Scientist: The target is a bacterial dTDP-4-dehydrorhamnose 3,5-epimerase: MKESVKIEGVIIQPLKQMADKRGSVLHMIKNDSNLFKQFGEIYFSEIHSGLVKAWKQHKKQSQNLAVPLGAIRLVIYDKRPNSNTHGRISEYILGRPEDYRLVHIPPMLWYGYQGIGDQTSLIANCTDLSHDPEEIESLSDDTRQIPYQWKT

The starting minibinder is: QRTLPEEDLGNPDAVERFLEELARRSERGARFLAKFRRLRRESGDNLDVLTNYAIYVNIYLDSQQQ

Here is the predicted structure of the unmutated complex.
């Protein structure tokens, strides 16, 4: 795991979990957060244990990800030519209870994730722009253009 | 506007046929087709890449309905 490597513009914020005997209220993002620019859309993605959804790059849209159920290994690769962290790969474990965090991914970074643990994971994404397929680039999860190998 | 049927999302040939029809109706449709063909070439018909793109096009098309 290479979770500690910093990538320019990626922001990690701990999120509140308000638990009692009945369950939890899980915070994510508020309109007064310094990460909130504007509301684009919010949607949820599922990923089954061990499976991979990679790689995506958004030219304009920012992602704000949290994992309220299950756990994922999120991987970010910086190929931006003028970035101070050009060429870096970072891994983050997201899930509960220890790793309930918001991850902000600015445009132009490659990212993907793999379900870990033994249950299906639910990923929340709150973006700053509406969905537009024309601003999204994709590569296969086994591409040689990204120097990363997913665990099997 | 019509979307791709769910059963066709994992079938690259069906997706391409749908996008060819869409391309005849608009410049954006033509751009969707061109990108799909590029993804087919670059990924070697990788079904995960192509199915995800088809889903993204469907999400967009669904958002254009009233």
């Amino acid at each position: 795991m290479k979770e500690s490597v910093k990538i320019e513009g990626v922001i990690i914020q701990p999120l509140k979990q308000m638990a009692d005997k009945r369950g939890s209220v899980l915070h994510m993002i508020k309109n007064d957060s310094n990460l909130f620019k504007q509301f684009g859309e919010i949607y949820f993605s599922e990923i089954h244990s061990g499976l991979v959804k990679a790689w995506k790059q958004h030219k304009k849209q920012s992602q704000n990800l949290a994992v309220p159920l299950g756990a994922i290994r999120l991987v970010i690769y910086d190929k931006r030519p003028n970035s101070n962290t050009h060429g870096r790969i970072s891994e983050y474990i997201l899930g509960r209870p220890e790793d309930y965090r918001l991850v902000h991914i600015p445009p132009m970074l490659w990212y993907g994730y793999q379900g870990i643990g033994d249950q299906t994971s639910l990923i929340a994404n709150c973006t700053d722009l509406s969905h537009d397929p024309e601003e999204i680039e994709s590569l296969s999860d086994d591409t040689r253009q990204i120097p990363y190998q997913w665990k099997t | 506007q019509r979307t791709l049927p769910e059963e066709d999302l994992g079938n690259p040939d069906a997706v391409e046929r749908f996008l060819e029809e869409l391309a005849r109706r608009s410049e954006r449709g033509a751009r969707f087709l061109a990108k799909f063909r590029r993804l087919r070439r670059e990924s070697g018909d990788n079904l995960d890449v192509l199915t995800n793109y088809a889903i993204y096009v469907n999400i967009y098309l669904d958002s254009q309905q009233q």

Colleague: Every structure and outcome here is a computer prediction, not a measurement.

Scientist: What happens with R to K at position 28 of the binder?

Colleague: It is predicted to be harmless but no help, so the starting design remains the incumbent. On helix 2, lysine keeps arginine's positive charge and its salt bridges to the target's D132 and E134.

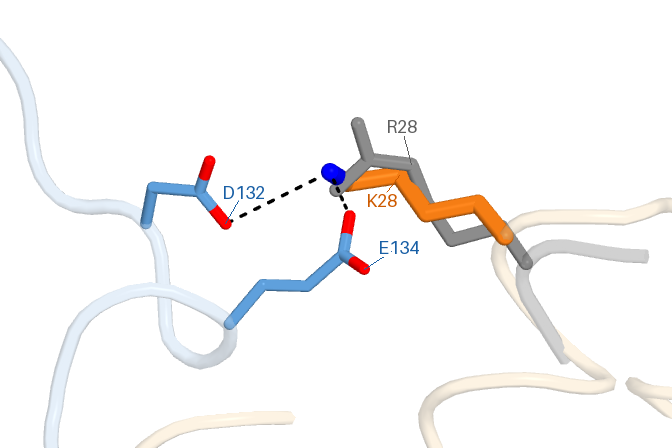
R to K at position 28 near target D132 and E134, with the old side chain gray, the new orange and target residues blue. Only one of the repeated predictions is pictured each time, with dashes for its possible hydrogen bonds; the description keeps to bonds found in a majority of the models.

Scientist: How about L to F at position 39, Y to F at 56 and V to I at 57?

Colleague: That candidate is far less likely to bind, by the model, which cannot place it reliably. The binder's Y56, on helix 3, lies against the target's K56, H131, P133 and I136. Phenylalanine removes its hydroxyl, but the blame cannot be divided among these changes.

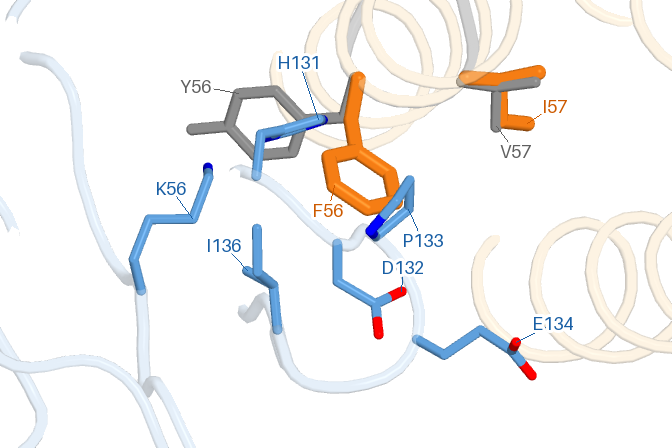
Y to F at 56 and V to I at 57, overlaid on the earlier pose near target K56, H131 and P133.

Scientist: And Y to F at position 60?

Colleague: The calculation is indifferent, and the incumbent stays. Either ring rests on the target's P133 from helix 3, so the hydroxyl appears dispensable.

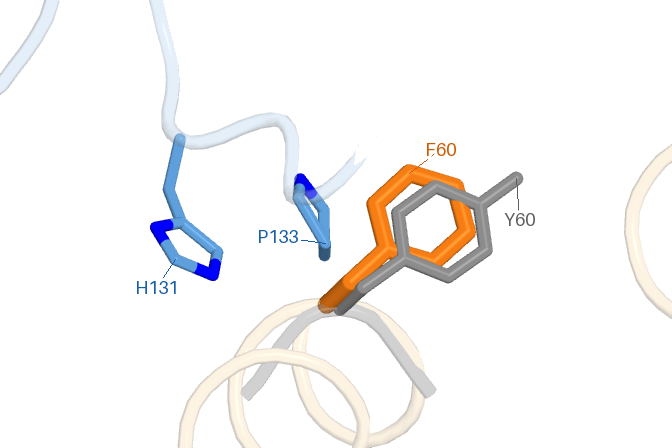
Y to F at position 60, with target H131 and P133.

Scientist: What about Y to F at position 53, Y to D at 56 and I to M at 59?

Colleague: These helix 3 changes are predicted to strengthen binding greatly, and all enter the new incumbent. The binder's D56 trades a bulky ring for a carboxylate that forms a salt bridge with target K56 and hydrogen bonds to target H131. Flexible M59 keeps isoleucine's contact with H131 and also reaches target Y43. Position 53 only grazes target P133 either way. Charge pairing and longer reach may both contribute.

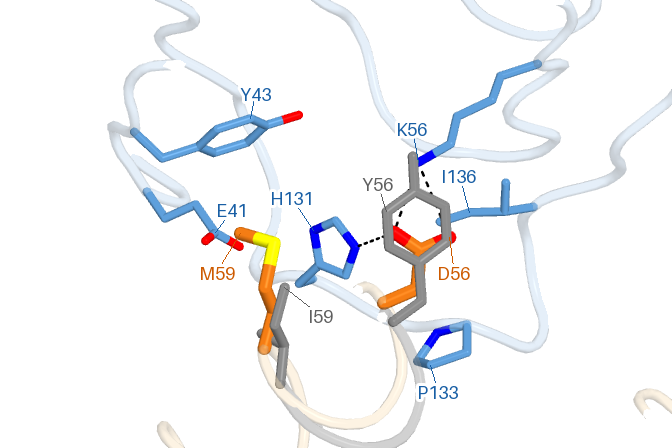
Y to D at 56 and I to M at 59, with target Y43, K56 and H131.

Scientist: Suppose we take R to Q at position 31, D to G at 48 and D to F at 56?

Colleague: The calculation strongly disfavors that and finds no dependable pose. It removes the charges that pair with the target's E134 and K56, which probably outweighs any relief of repulsion between binder D48 and target D141. Glycine may also loosen helix 3.

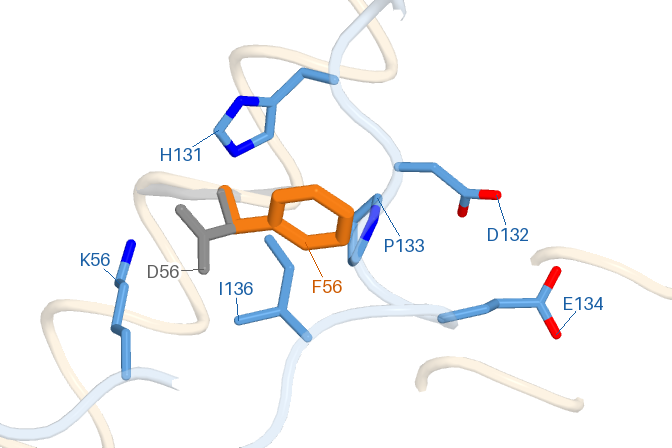
D to F at position 56, overlaid on the earlier pose near target K56, H131 and P133.

Scientist: What of F to L at position 32, L to V at 39 and M to E at 59?

Colleague: Together they are predicted to weaken binding. On helix 2, L32 still touches the target's P133 and E134, while V39 loses a faint contact with target S138. E59 gives up target Y43 and brings a negative charge near target E41, a plausible penalty. Binder D56 also slips off P133.

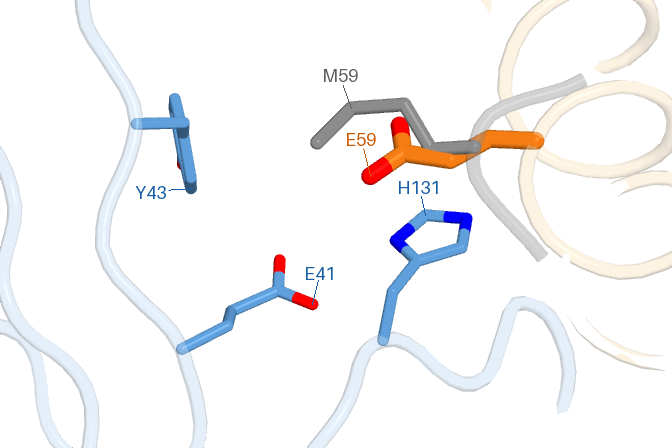
M to E at position 59, with target E41, Y43 and H131.

Scientist: And D to Y at position 56, alone?

Colleague: It is predicted to be very harmful, leaving no trustworthy pose. Although the starting design accommodates tyrosine, this reversal shows how much the incumbent depends on aspartate, presumably for its pairing with the target's K56 and H131.

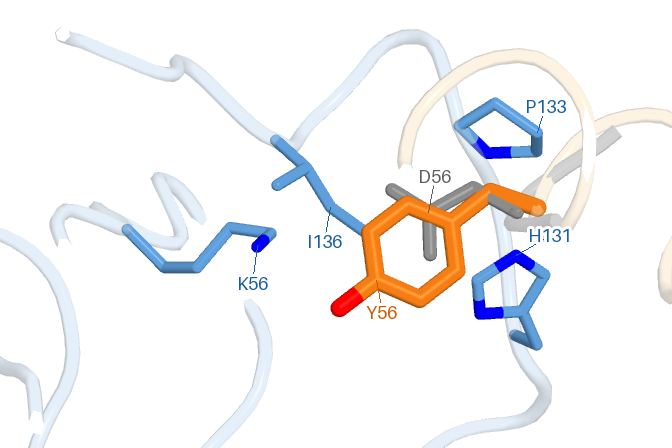
D to Y at position 56, with target K56, H131, P133 and I136.

Scientist: How do E to D at position 6, S to F at 43 and M to I at 59 fare?

Colleague: They are predicted to destabilize the complex severely. Loop position 6 has no lasting target contact either way. F43, on helix 2, gains packing against the target's L139 and S140, but I59 loses target Y43, and binder K35 loses its hydrogen bond to the target's E134 backbone. Losing Y43 again suggests that methionine's reach matters, without proving it.

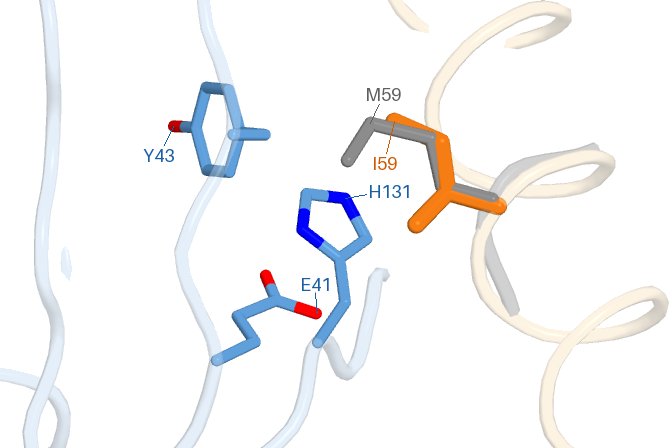
M to I at position 59, with target E41, Y43 and H131.

Scientist: What about R to K at position 31, N to S at 46 and V to I at 57?

Colleague: By the model, this candidate is less likely to bind. K31 keeps the salt bridge to target E134, loop residue 46 still brushes target S140, and I57 sits against target P133 as valine does. The contacts don't explain the decline.

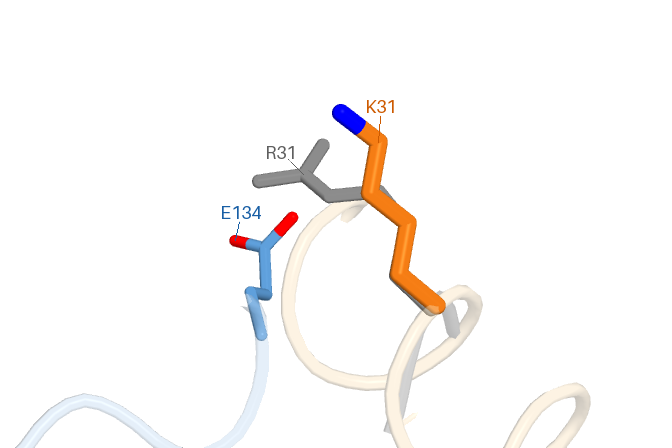
R to K at position 31, with target E134.

Scientist: What does Y to F at position 60 do in the present incumbent?

Colleague: Again it is predicted to be harmless, with no gain, so tyrosine stays. The ring still meets the target's P133 without its hydroxyl.

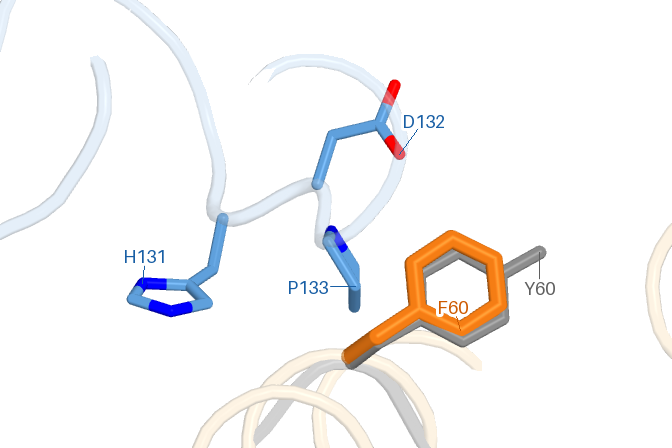
Y to F at position 60, with target H131, D132 and P133.

Scientist: And F to I at position 32, R to P at 38 and D to E at 56?

Colleague: Binding is predicted to weaken sharply, and no reliable pose emerges. Proline removes R38's salt bridge to target E137 and may distort helix 2. Isoleucine replaces the ring lying on target P133 and E134, and glutamate lengthens the side chain paired with target K56. Any of these could contribute.

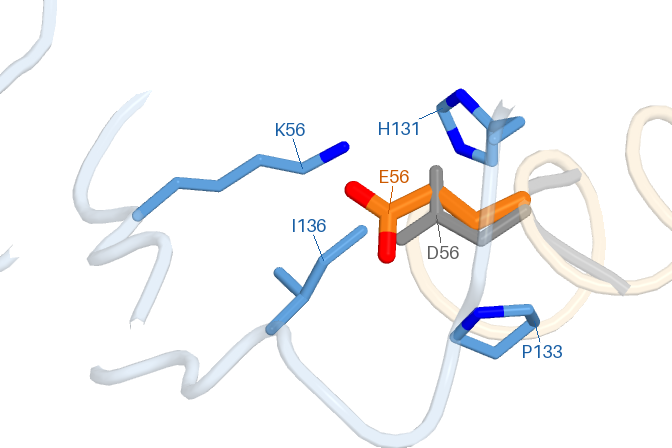
D to E at position 56, overlaid on the earlier pose near target K56 and H131.

Scientist: What about L to F at position 39 by itself?

Colleague: That is predicted to stabilize the complex, and F39 joins the incumbent. Where leucine only skims the target's S138, the larger ring lies against both E137 and S138 on that strand. The same change appears earlier in a strongly disfavored trio, so a group's outcome need not describe each member.

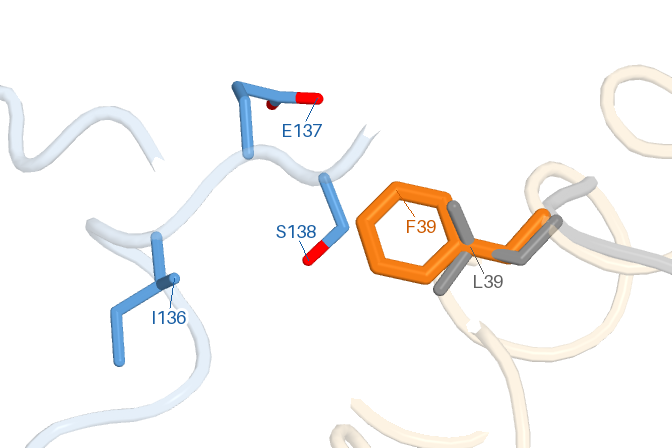
L to F at position 39, with target I136, E137 and S138.

Scientist: How about K to Y at position 35, M to S at 59 and Y to I at 60?

Colleague: That candidate is heavily disfavored by the calculation, with no convincing placement. The incumbent's K35, on helix 2, hydrogen bonds to the target backbone at P133, E134 and I136 and pairs with E137, a network tyrosine is unlikely to reproduce. The smaller residues at 59 and 60 probably sacrifice packing too.

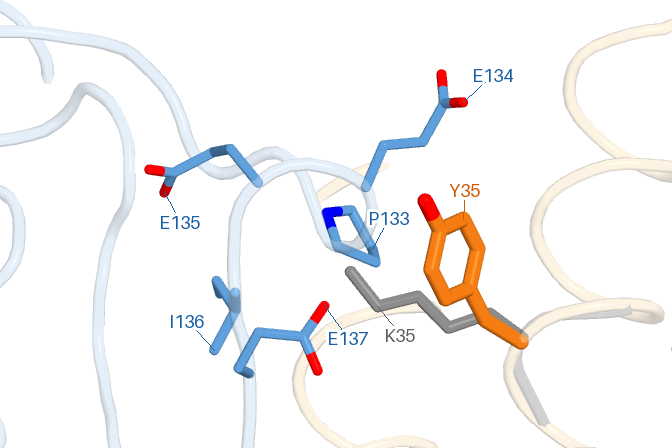
K to Y at position 35, overlaid on the earlier pose near target P133 through E137.

Scientist: And R to Y at position 31, F to Q at 39 and F to Y at 53?

Colleague: The set is predicted to be very harmful, and its pose is uncertain. It removes the charge paired with target E134 and the ring on target E137 and S138, and adds a hydroxyl where F53 now rests on target P133. Their separate costs are unknown.

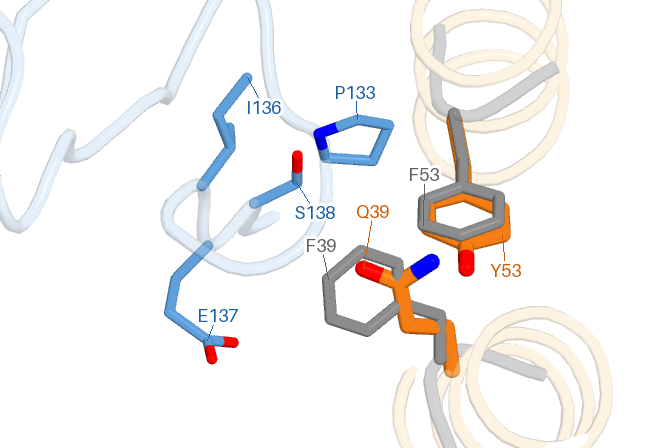
F to Q at 39 and F to Y at 53, with target P133, E137 and S138.

Scientist: What does K to S at position 35 do?

Colleague: It is predicted to weaken binding. Short, uncharged serine loses the backbone hydrogen bonds and the salt bridge to target E137. Binder F39 also loses its packing, so lysine may help seat this stretch of helix.

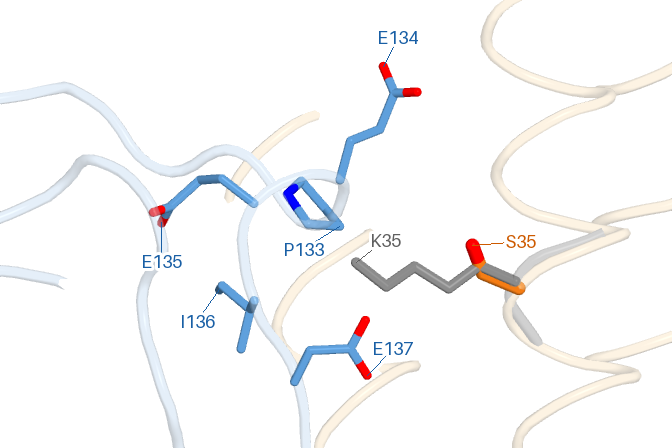
K to S at position 35, with target P133 through E137.

Scientist: And N to R at position 46?

Colleague: By the model, it is about as likely to bind, so the incumbent stands. Asparagine hardly reaches the target's S140, whereas arginine lies against it and forms salt bridges with target D141 and D142. Binder D48 and N52 gain contacts too. Why these additions bring no benefit is unclear.

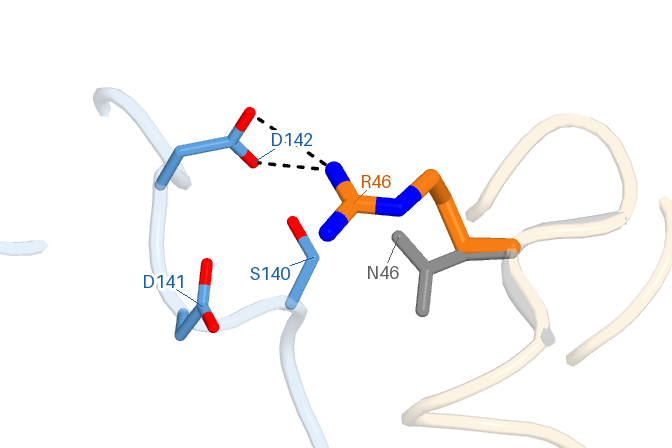
N to R at position 46, with target S140, D141 and D142.

Scientist: What about R to K at position 28, N to D at 46 and N to D at 52?

Colleague: The calculation favors this candidate, which becomes the incumbent. K28 keeps the salt bridges to target D132 and E134 and adds packing on E134. D46 hydrogen bonds to target S140, despite the like charge of target D142 nearby. On helix 3, D52 settles against target K56, which asparagine only grazes, perhaps drawn by the opposite charge. No single change can claim the gain.

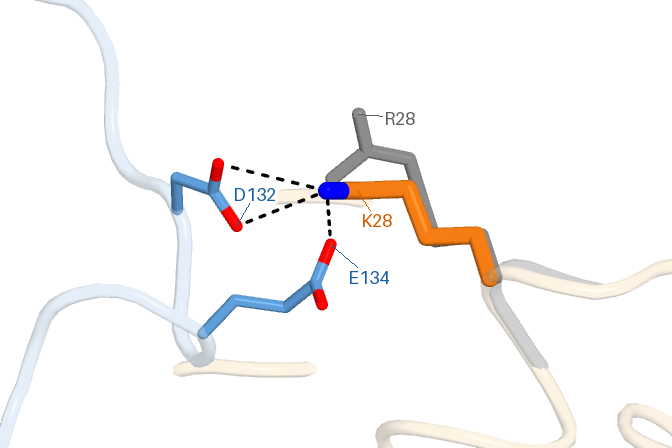
R to K at position 28, with target D132 and E134.

Scientist: How do F to K at position 32, V to I at 49 and D to E at 56 fare?

Colleague: They are predicted to destabilize the complex. K32 gains salt bridges to target D132 and E134, but binder K28 loses its own, as though the lysines compete. I49 extends its packing from target S140 to S138 and L139. E56 still pairs with target K56, as binder D52 now does, but loses the hydrogen bond to target H131. The losses may outweigh the new contacts.

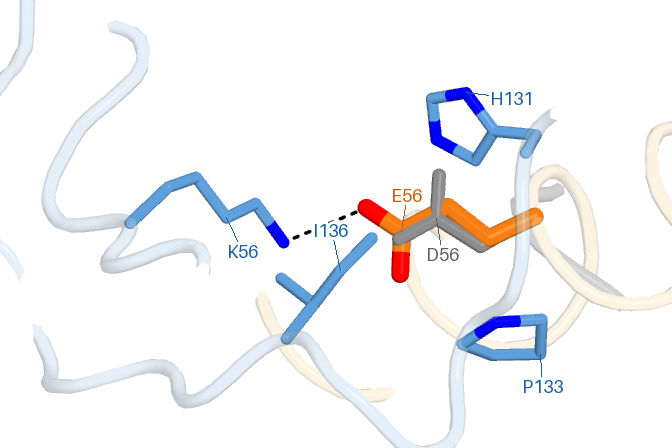
D to E at position 56, with target K56, H131, P133 and I136.

Scientist: Which design comes out best overall?

Colleague: The incumbent carrying K28, F39, D46, D52, F53, D56 and M59, which the model finds far more likely to bind than the start: QRTLPEEDLGNPDAVERFLEELARRSEKGARFLAKFRRFRRESGDDLDVLTDFAIDVNMYLDSQQQ

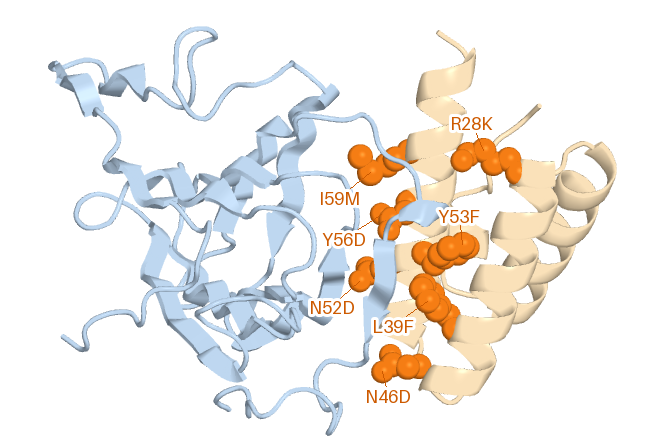
The final complex, with the target pale blue, the binder pale orange and side chains that differ from the start as orange spheres.

Scientist: So what does this target want from a binder?

Colleague: On binder helix 2, the predictions favor positive side chains at 28, 31, 35 and 38 facing the target's acidic D132, E134 and E137, with K35 also gripping the target backbone. Beside them, F32 covers target P133 and E134, and F39 covers target E137 and S138.

On helix 3, they favor a short acid at 56 for target K56 and H131, methionine at 59 reaching target Y43, and F53, V57 and either tyrosine or phenylalanine at 60 around target P133. Aspartates at 46 and 52 are favored as part of a group. The clearest evidence, from single changes, supports the binder's K35, F39 and D56.

The predictions argue against serine at 35 or an aromatic in place of D56 and, less directly, against glutamate at 56 or 59, proline in helix 2 and a competing lysine at 32. Extra contacts alone do not ensure stronger predicted binding.